Side-chain replacements in an antibody against a DUF4325 protein

The starting design is an antibody Fv, a paired heavy-chain and light-chain variable domain, set against a DUF4325 domain-containing protein from Lachnospiraceae. All structures and binding changes here come from a computational model, and none is measured.

Target: MVNIEIRIDVPDNVSIVAGPGPGRDAYKRNKHVIDIDCMNIISFPAHVNRIIGSFFTGFFEELRKNMTPGEIKEHFAFEESMQCYESAMQAFNKYIADNE

Starting design: VH: QVQLQHSGGGLEQPGGSLRISCAASGFTYKYYRTSWVRQAPGKGLQWVSTISEESGNPHYADSVRGRFTVSRDTSKNMVYLQMNSLRVEDTALYYCVKIHPGSQFWGQGTLVTVSS VL: DIQMTQSPATLSVSPGETVTLSCRASQSVGYHLAWYRHKAGQAPMILVSGANNLASGAPARFSGSGYGTEFTLTITSLQSEDFAVYYCLQKDNYTRTFGQGTKVEVK

Predicted complex (target, then binder):
Amino acid sequence: MVNIEIRIDVPDNVSIVAGPGPGRDAYKRNKHVIDIDCMNIISFPAHVNRIIGSFFTGFFEELRKNMTPGEIKEHFAFEESMQCYESAMQAFNKYIADNE
Amino acid sequence: QVQLQHSGGGLEQPGGSLRISCAASGFTYKYYRTSWVRQAPGKGLQWVSTISEESGNPHYADSVRGRFTVSRDTSKNMVYLQMNSLRVEDTALYYCVKIHPGSQFWGQGTLVTVSS
Amino acid sequence: DIQMTQSPATLSVSPGETVTLSCRASQSVGYHLAWYRHKAGQAPMILVSGANNLASGAPARFSGSGYGTEFTLTITSLQSEDFAVYYCLQKDNYTRTFGQGTKVEVK
Repeated sequence: MVNIEIRIDVPDNVSIVAGPGPGRDAYKRNKHVIDIDCMNIISFPAHVNRIIGSFFTGFFEELRKNMTPGEIKEHFAFEESMQCYESAMQAFNKYIADNE
Repeated sequence: QVQLQHSGGGLEQPGGSLRISCAASGFTYKYYRTSWVRQAPGKGLQWVSTISEESGNPHYADSVRGRFTVSRDTSKNMVYLQMNSLRVEDTALYYCVKIHPGSQFWGQGTLVTVSS
Repeated sequence: DIQMTQSPATLSVSPGETVTLSCRASQSVGYHLAWYRHKAGQAPMILVSGANNLASGAPARFSGSGYGTEFTLTITSLQSEDFAVYYCLQKDNYTRTFGQGTKVEVK
């Protein structure tokens, strides 16, 4: 099975990732790799401790023009070994639930 | 086991209309897209249209936009391609393709012939 | 729609050879390119997605590379089932365009 790796760049001095602006920027940097026919595996650097749902508001903004929250949930997952995995999953699941 | 069943092909005159369909069974997924891909005799593959099963959002190749309409009936697991204002160049074997992340399933195709 | 041009149109080779097929896009498609093998009488088979990711079930002898407008498919040690027509497909954004195909035939 083919998984697409989406590595989010985060400045070394940022441990909490939030905001639609940073989300939109991360999408723009990765849109040329994201593949809606594949599973896209998102990862954050080891120095990130927490993800806030507003990041996903920005990250998925363009995709939401043609994809439902359910479709996004089926096309994106998270690297299970990353430090902030549980925080990312909780923020993502809440983002999906809030936008259904 | 995934099964795709085509129906509705045949012969039509230029300017006429046909509807072809693709029925799916054995799918355990709900969130996938269906593409129509055609191959004219002696020619290569050509993408025609894609529809999201969940949202119903369609997309079309330039050559068919305005003439063809893709739709779905989620309760019957059916996808349809309504082909209006048919042209001789629409003559082809039409495949339905079910796409889920990491998986593609191709039907056997149905033949559409447009001639006077 | 984005135009996709494949070269060569036909490639005559012997079993066991290594070959490279080319695909060019009329504008950048990023990594949004797939390769298909189409054998007569069968449905097309996806080989590569995302320009360089081997598809599930595709033989390991296939590999893809490229970015933007220039892409290649490499087939190492051709097998009898590899004599077929090969298509690239761009899938940038929500539209799709196949190249015209490269026929790989036995010498």

Residues are numbered sequentially along each chain, not by an antibody scheme. The heavy-chain loops meet the target's helical residues Asn66, Gly70, Glu71, Glu74 and His75, while the light chain lies against target Lys31 to Val33. Both chains reach the target loop carrying Asp35, Ile36 and Asp37. Each mutant is compared with the parent, meaning the best design so far.

Problem. Heavy-chain Tyr31, in CDR-H1, rests against target Gly70 and Glu74. How would binding shift with Tyr31Arg?

Solution. It is predicted to strengthen greatly, and this mutant becomes the parent. Arginine keeps both contacts, reaches target Glu71, and forms a salt bridge and a backbone hydrogen bond with Glu74. Heavy-chain Glu54 also trades packing on target Glu71 for a hydrogen bond to Thr68. A long, positive side chain likely suits this acidic helix face.

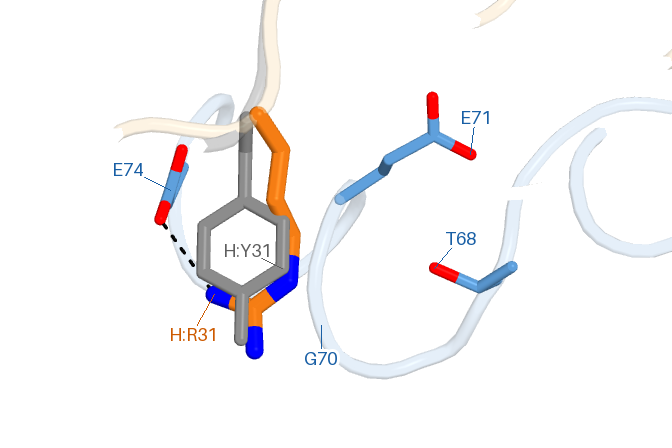
Heavy-chain Tyr31Arg beside target Thr68, Gly70, Glu71 and Glu74, with the old side chain gray, the new one orange and target residues blue. These views use one predicted model apiece and draw its polar contacts as dashes; a bond that most other predictions lack is treated as absent in the text.

Problem. Heavy-chain Ser52, in CDR-H2, hydrogen-bonds to target Glu71. Is binding preserved in the Ser52Gln mutant?

Solution. No, the model has it sharply reduced. Glutamine only grazes target Asn66, Met67 and Glu71, and heavy-chain Arg31 loses its backbone hydrogen bond to Glu74. The site may have room only for a short side chain.

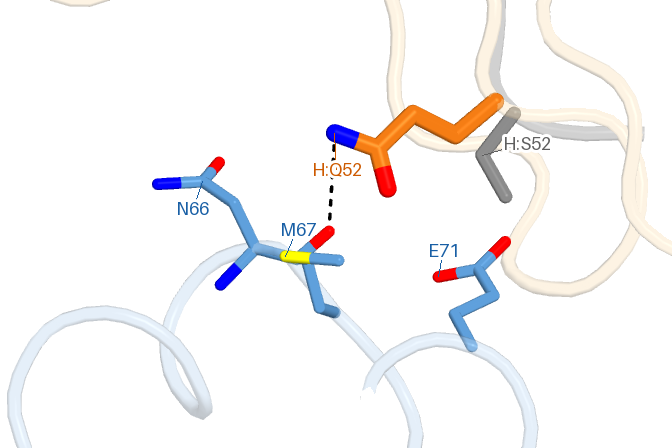
Heavy-chain Ser52Gln with target Asn66, Met67 and Glu71.

Problem. Heavy-chain Asn57, in CDR-H2, makes glancing contact with target Lys65 and Asn66. State whether Asn57Ile is favourable or unfavourable for binding.

Solution. Favourable, by prediction, and the replacement joins Arg31 in the parent. Isoleucine settles against target Asn66. Its branched hydrocarbon probably supplies close packing where the polar asparagine contributed little.

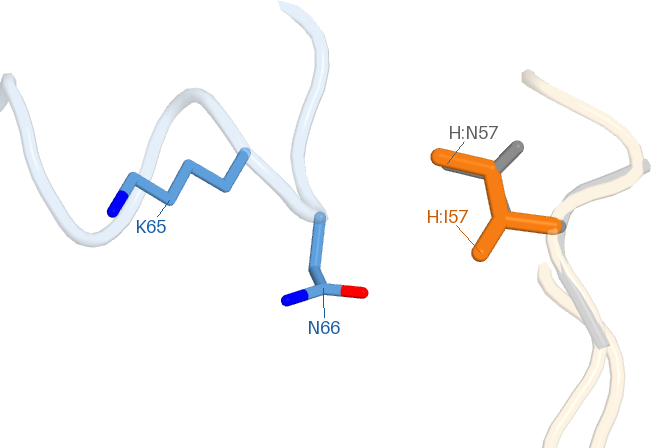
Heavy-chain Asn57Ile with target Lys65 and Asn66.

Problem. Light-chain Tyr94, in CDR-L3, lies against target Ile36 and Asn66. Would Tyr94Phe make the binder better?

Solution. Probably not; predicted binding looks unchanged, so tyrosine stays. Phenylalanine keeps both contacts and adds target Leu63 and Met67, while heavy-chain Arg31 and Ile57 keep theirs and His59 gains packing on target Asn66. The hydroxyl seems dispensable in this largely nonpolar patch.

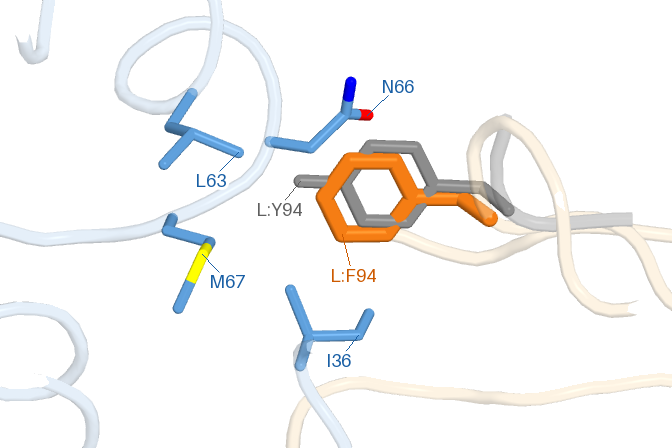
Light-chain Tyr94Phe with target Ile36, Leu63, Asn66 and Met67.

Problem. Heavy-chain His59, in CDR-H2, hydrogen-bonds to target Asn66. What is the verdict on His59Arg?

Solution. Strongly detrimental in the model. Arginine still hydrogen-bonds to Asn66, so the contacts do not explain the drop.

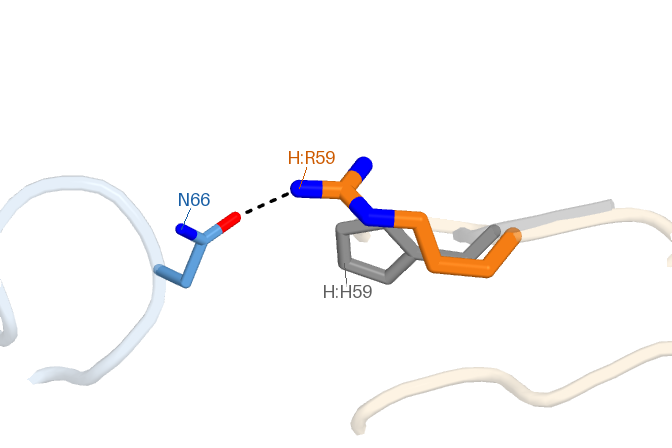
Heavy-chain His59Arg with target Asn66.

Problem. Light-chain Arg96, in CDR-L3, forms a salt bridge with target Asp37. How would binding shift with Arg96Ser?

Solution. It is expected to stay about level, and the parent keeps arginine. Serine makes no lasting contact with the target. Heavy-chain Arg33 and light-chain Lys91 also pair with Asp37, which may make this bridge redundant.

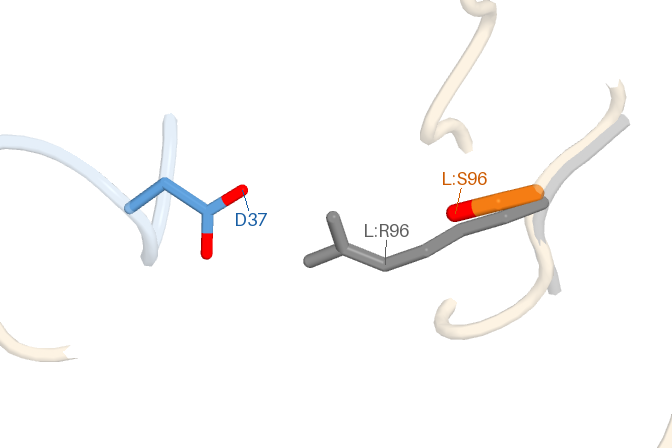
Light-chain Arg96Ser with target Asp37.

Problem. Light-chain Gly30, in CDR-L1, just brushes target His32. Is binding preserved in the Gly30Ala mutant?

Solution. Yes, predicted binding is essentially preserved, and glycine stays. Alanine rests against target His32, but one added methyl group apparently buries too little surface to matter.

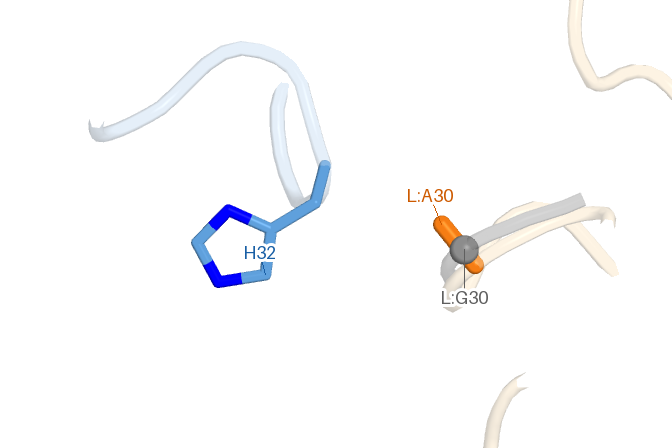
Light-chain Gly30Ala with target His32.

Problem. Heavy-chain Ser52 supplies a hydrogen bond to target Glu71. State whether Ser52Asn is favourable or unfavourable for binding.

Solution. The prediction is very unfavourable. Asparagine keeps that bond, and heavy-chain Gly102 gains a backbone bond to target Val2. However, heavy-chain Ile57 and His59 lose their holds on target Asn66, and Arg31 loses its backbone bond to Glu74. As with glutamine, a side chain larger than serine seems to unsettle neighbouring contacts.

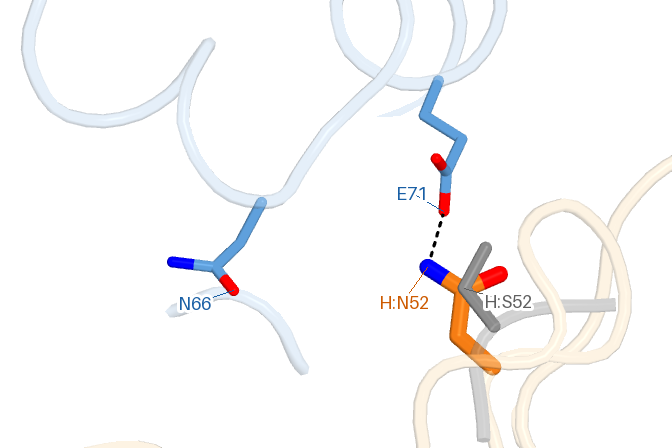
Heavy-chain Ser52Asn with target Asn66 and Glu71.

Problem. Heavy-chain Arg31 lies along target Gly70, Glu71 and Glu74, holding Glu74 by a salt bridge and a backbone hydrogen bond. Would Arg31Phe make the binder better?

Solution. Probably not; it looks far worse in the model. Phenylalanine finds no stable contact, and heavy-chain Tyr32 meets target Glu71, Glu74 and His75 instead. Heavy-chain His100 loses its bond to target Glu74, and Pro101 leaves target Cys38. An uncharged ring appears to be a poor partner for these glutamates.

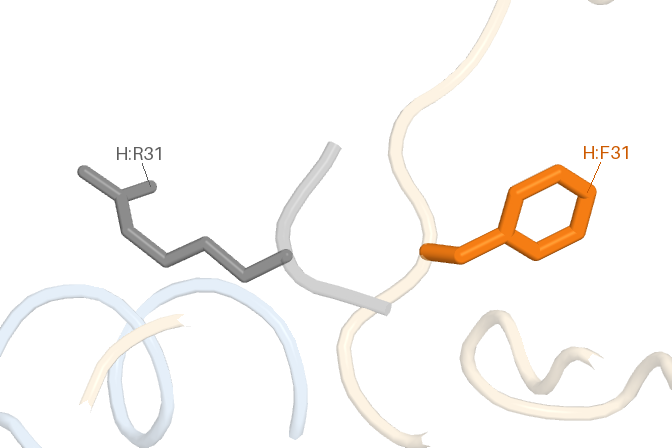
Heavy-chain Arg31Phe, with the parent laid onto the new pose and no target residue near enough to draw.

Problem. Heavy-chain Pro101, in CDR-H3, nestles against target Cys38, Met39 and His75. What is the verdict on Pro101Tyr?

Solution. Predicted to be highly detrimental. Tyrosine touches target Met1, Met39 and Glu74, and hydrogen-bonds to the backbone of Val2, Asp37 and Glu74. Yet the packing on Cys38 and His75 disappears, as does the backbone bond from heavy-chain Arg31 to Glu74. Proline's compact, rigid ring may provide a fit that the added contacts cannot replace.

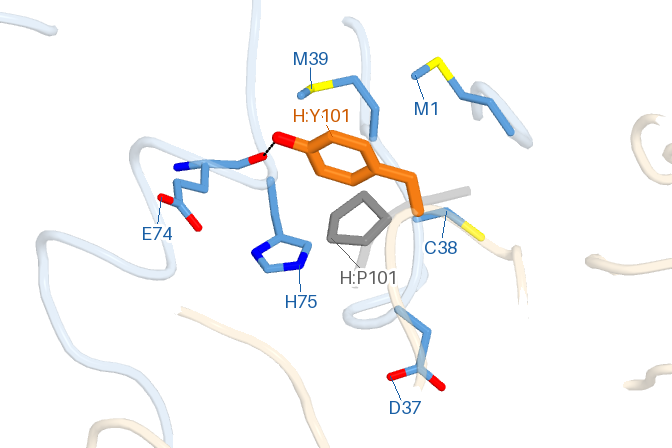
Heavy-chain Pro101Tyr with target Met1, Asp37, Cys38, Met39, Glu74 and His75.

Problem. Light-chain Tyr94 sets its ring against target Ile36 and Asn66. How would binding shift with Tyr94Pro?

Solution. The model expects it to weaken. Proline has no consistent contact with the target. Since phenylalanine is tolerated, this position likely needs the reach of a large ring, though proline may also distort the loop.

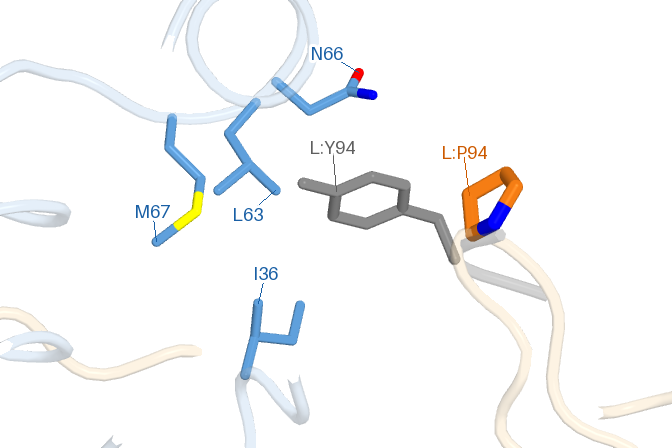
Light-chain Tyr94Pro with target Ile36, Leu63, Asn66 and Met67.

Problem. Heavy-chain Arg31 pairs with target Glu74 and also lies against Gly70 and Glu71. Is binding preserved in the Arg31His mutant?

Solution. No, predicted binding falls steeply. Histidine keeps the packing and the backbone hydrogen bond but lacks the salt bridge. With tyrosine and phenylalanine also well behind arginine, a positive charge that reaches Glu74 looks like the deciding feature.

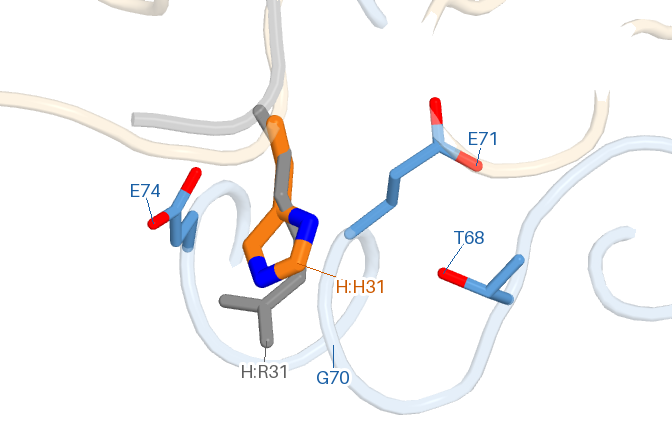
Heavy-chain Arg31His with target Thr68, Gly70, Glu71 and Glu74.

Problem. Light-chain Ser56, in CDR-L2, touches target Met1. State whether Ser56Trp is favourable or unfavourable for binding.

Solution. Neither; the prediction is neutral, and serine stays. Tryptophan also touches only Met1. Chain ends are often mobile, so this one may give a large ring little to grip.

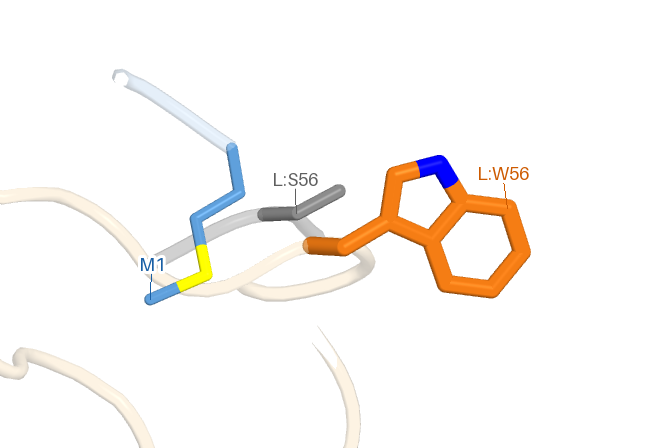
Light-chain Ser56Trp with target Met1.

Problem. Heavy-chain Gly102, in CDR-H3, shares a backbone-to-backbone hydrogen bond with target Asp37. Would Gly102Leu make the binder better?

Solution. Probably not; computed binding is about the same, and glycine stays. Leucine gives up that bond and leans on target Met1 and Met39, while light-chain Ser56 gains a backbone bond to Met1. The gains and the loss may cancel.

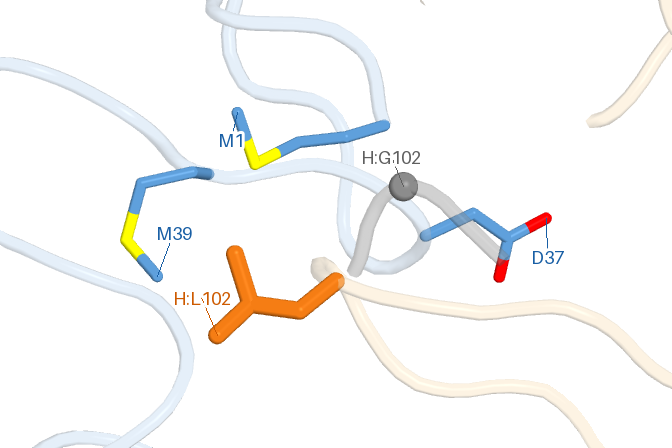
Heavy-chain Gly102Leu with target Met1, Asp37 and Met39.

Problem. Light-chain Ser56 sits against target Met1. What is the verdict on Ser56Ile?

Solution. Neutral in the model, so the parent stands. Isoleucine meets Met1 just as serine and tryptophan do, suggesting that size and polarity matter little here.

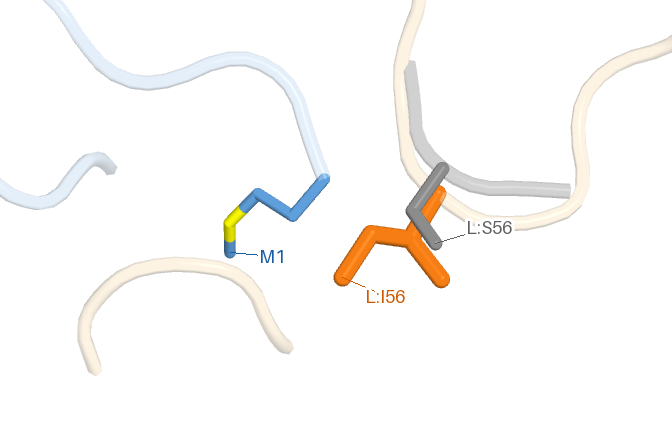
Light-chain Ser56Ile with target Met1.

Problem. Heavy-chain Gly102 contacts target Asp37 through their backbones. How would binding shift with Gly102His?

Solution. It is predicted to hold roughly steady, and the parent is unchanged. Histidine loses the Asp37 bond and rests on target Met1, to which light-chain Ser56 again gains a backbone bond. As with leucine, the trade appears even.

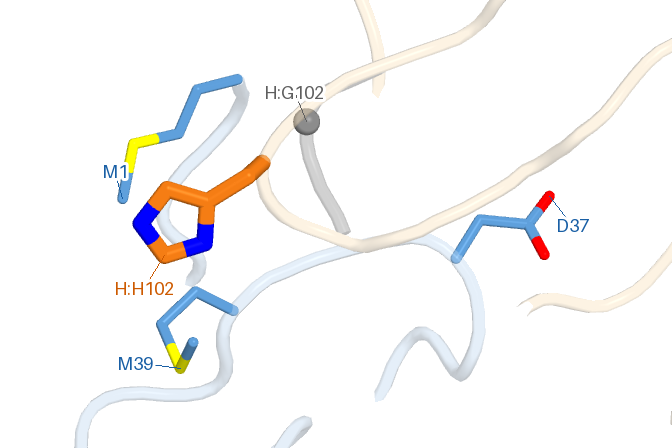
Heavy-chain Gly102His with target Met1, Asp37 and Met39.

Problem. Light-chain Tyr31, in CDR-L1, covers target His32 and Val33 and shares a backbone hydrogen bond with that histidine. Is binding preserved in the Tyr31Pro mutant?

Solution. No, it is predicted to be reduced. Proline only skims target His32, and the neighbouring light-chain His32 loses its bond to the backbone of target Lys31. Proline has neither an aromatic ring nor a backbone NH, and either absence could contribute.

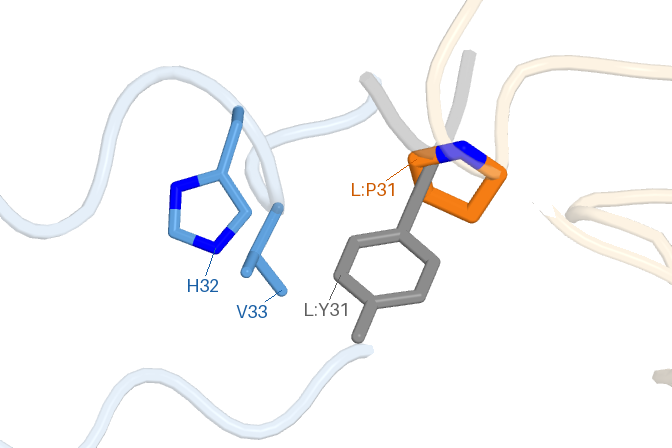
Light-chain Tyr31Pro with target His32 and Val33.

Problem. Light-chain Lys91, in CDR-L3, forms salt bridges with target Asp35 and Asp37. State whether Lys91His is favourable or unfavourable for binding.

Solution. Favourable in the model, and this mutant becomes the parent. Histidine gives up both bridges but hydrogen-bonds to Asp35 and packs against it, and light-chain His32 now packs there too. A snug polar ring may serve better than another positive charge, since heavy-chain Arg33 and light-chain Arg96 still pair with target Asp37.

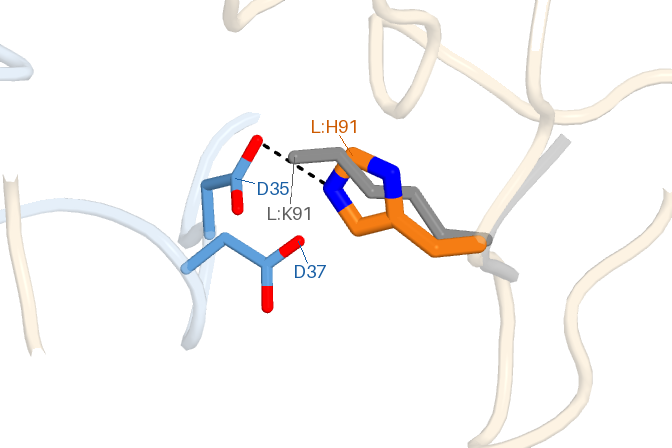
Light-chain Lys91His with target Asp35 and Asp37.

The best design overall carries heavy-chain Tyr31Arg + Asn57Ile and light-chain Lys91His. It is predicted to bind far better than the starting design, and its interface is modelled with confidence.

Final design: VH: QVQLQHSGGGLEQPGGSLRISCAASGFTYKRYRTSWVRQAPGKGLQWVSTISEESGIPHYADSVRGRFTVSRDTSKNMVYLQMNSLRVEDTALYYCVKIHPGSQFWGQGTLVTVSS VL: DIQMTQSPATLSVSPGETVTLSCRASQSVGYHLAWYRHKAGQAPMILVSGANNLASGAPARFSGSGYGTEFTLTITSLQSEDFAVYYCLQHDNYTRTFGQGTKVEVK

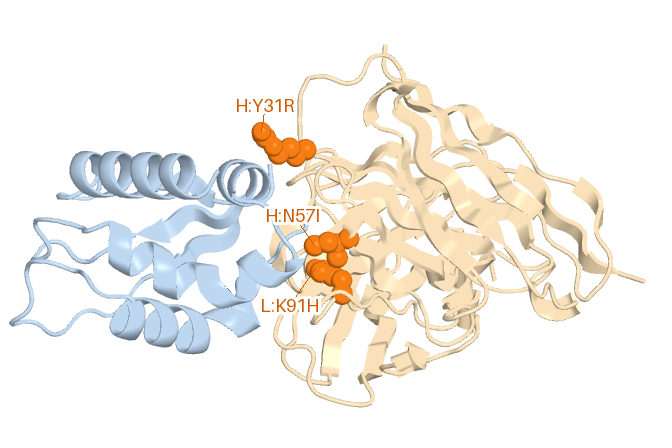
The final complex, with the target pale blue, the binder pale orange and side chains that differ from the start as orange spheres.

On the target's acidic helix, the predictions favour a long, positive side chain at heavy-chain 31 for Glu74 and a small hydrogen-bonding serine at heavy-chain 52 for Glu71. Beside target Asn66 they favour isoleucine at heavy-chain 57 and histidine at 59, with compact heavy-chain Pro101 against target Cys38, Met39 and His75. In the light chain they favour aromatic rings at 31 and 94, over target His32 and Ile36 respectively, and histidine at 91 against target Asp35. Heavy-chain Arg33 pairs with target Asp37 in both the starting and final designs, but its contribution is untested.

The predictions argue against uncharged rings at heavy-chain 31, longer side chains at 52, arginine at 59 and tyrosine at 101, and against proline at light-chain 31 or 94. Added bulk near target Met1, from light-chain 56 or heavy-chain 102, brings no predicted gain. Charge is not favoured everywhere: the salt bridge to target Glu74 appears central, whereas the aspartate loop seems to reward a close fit more than an extra positive charge.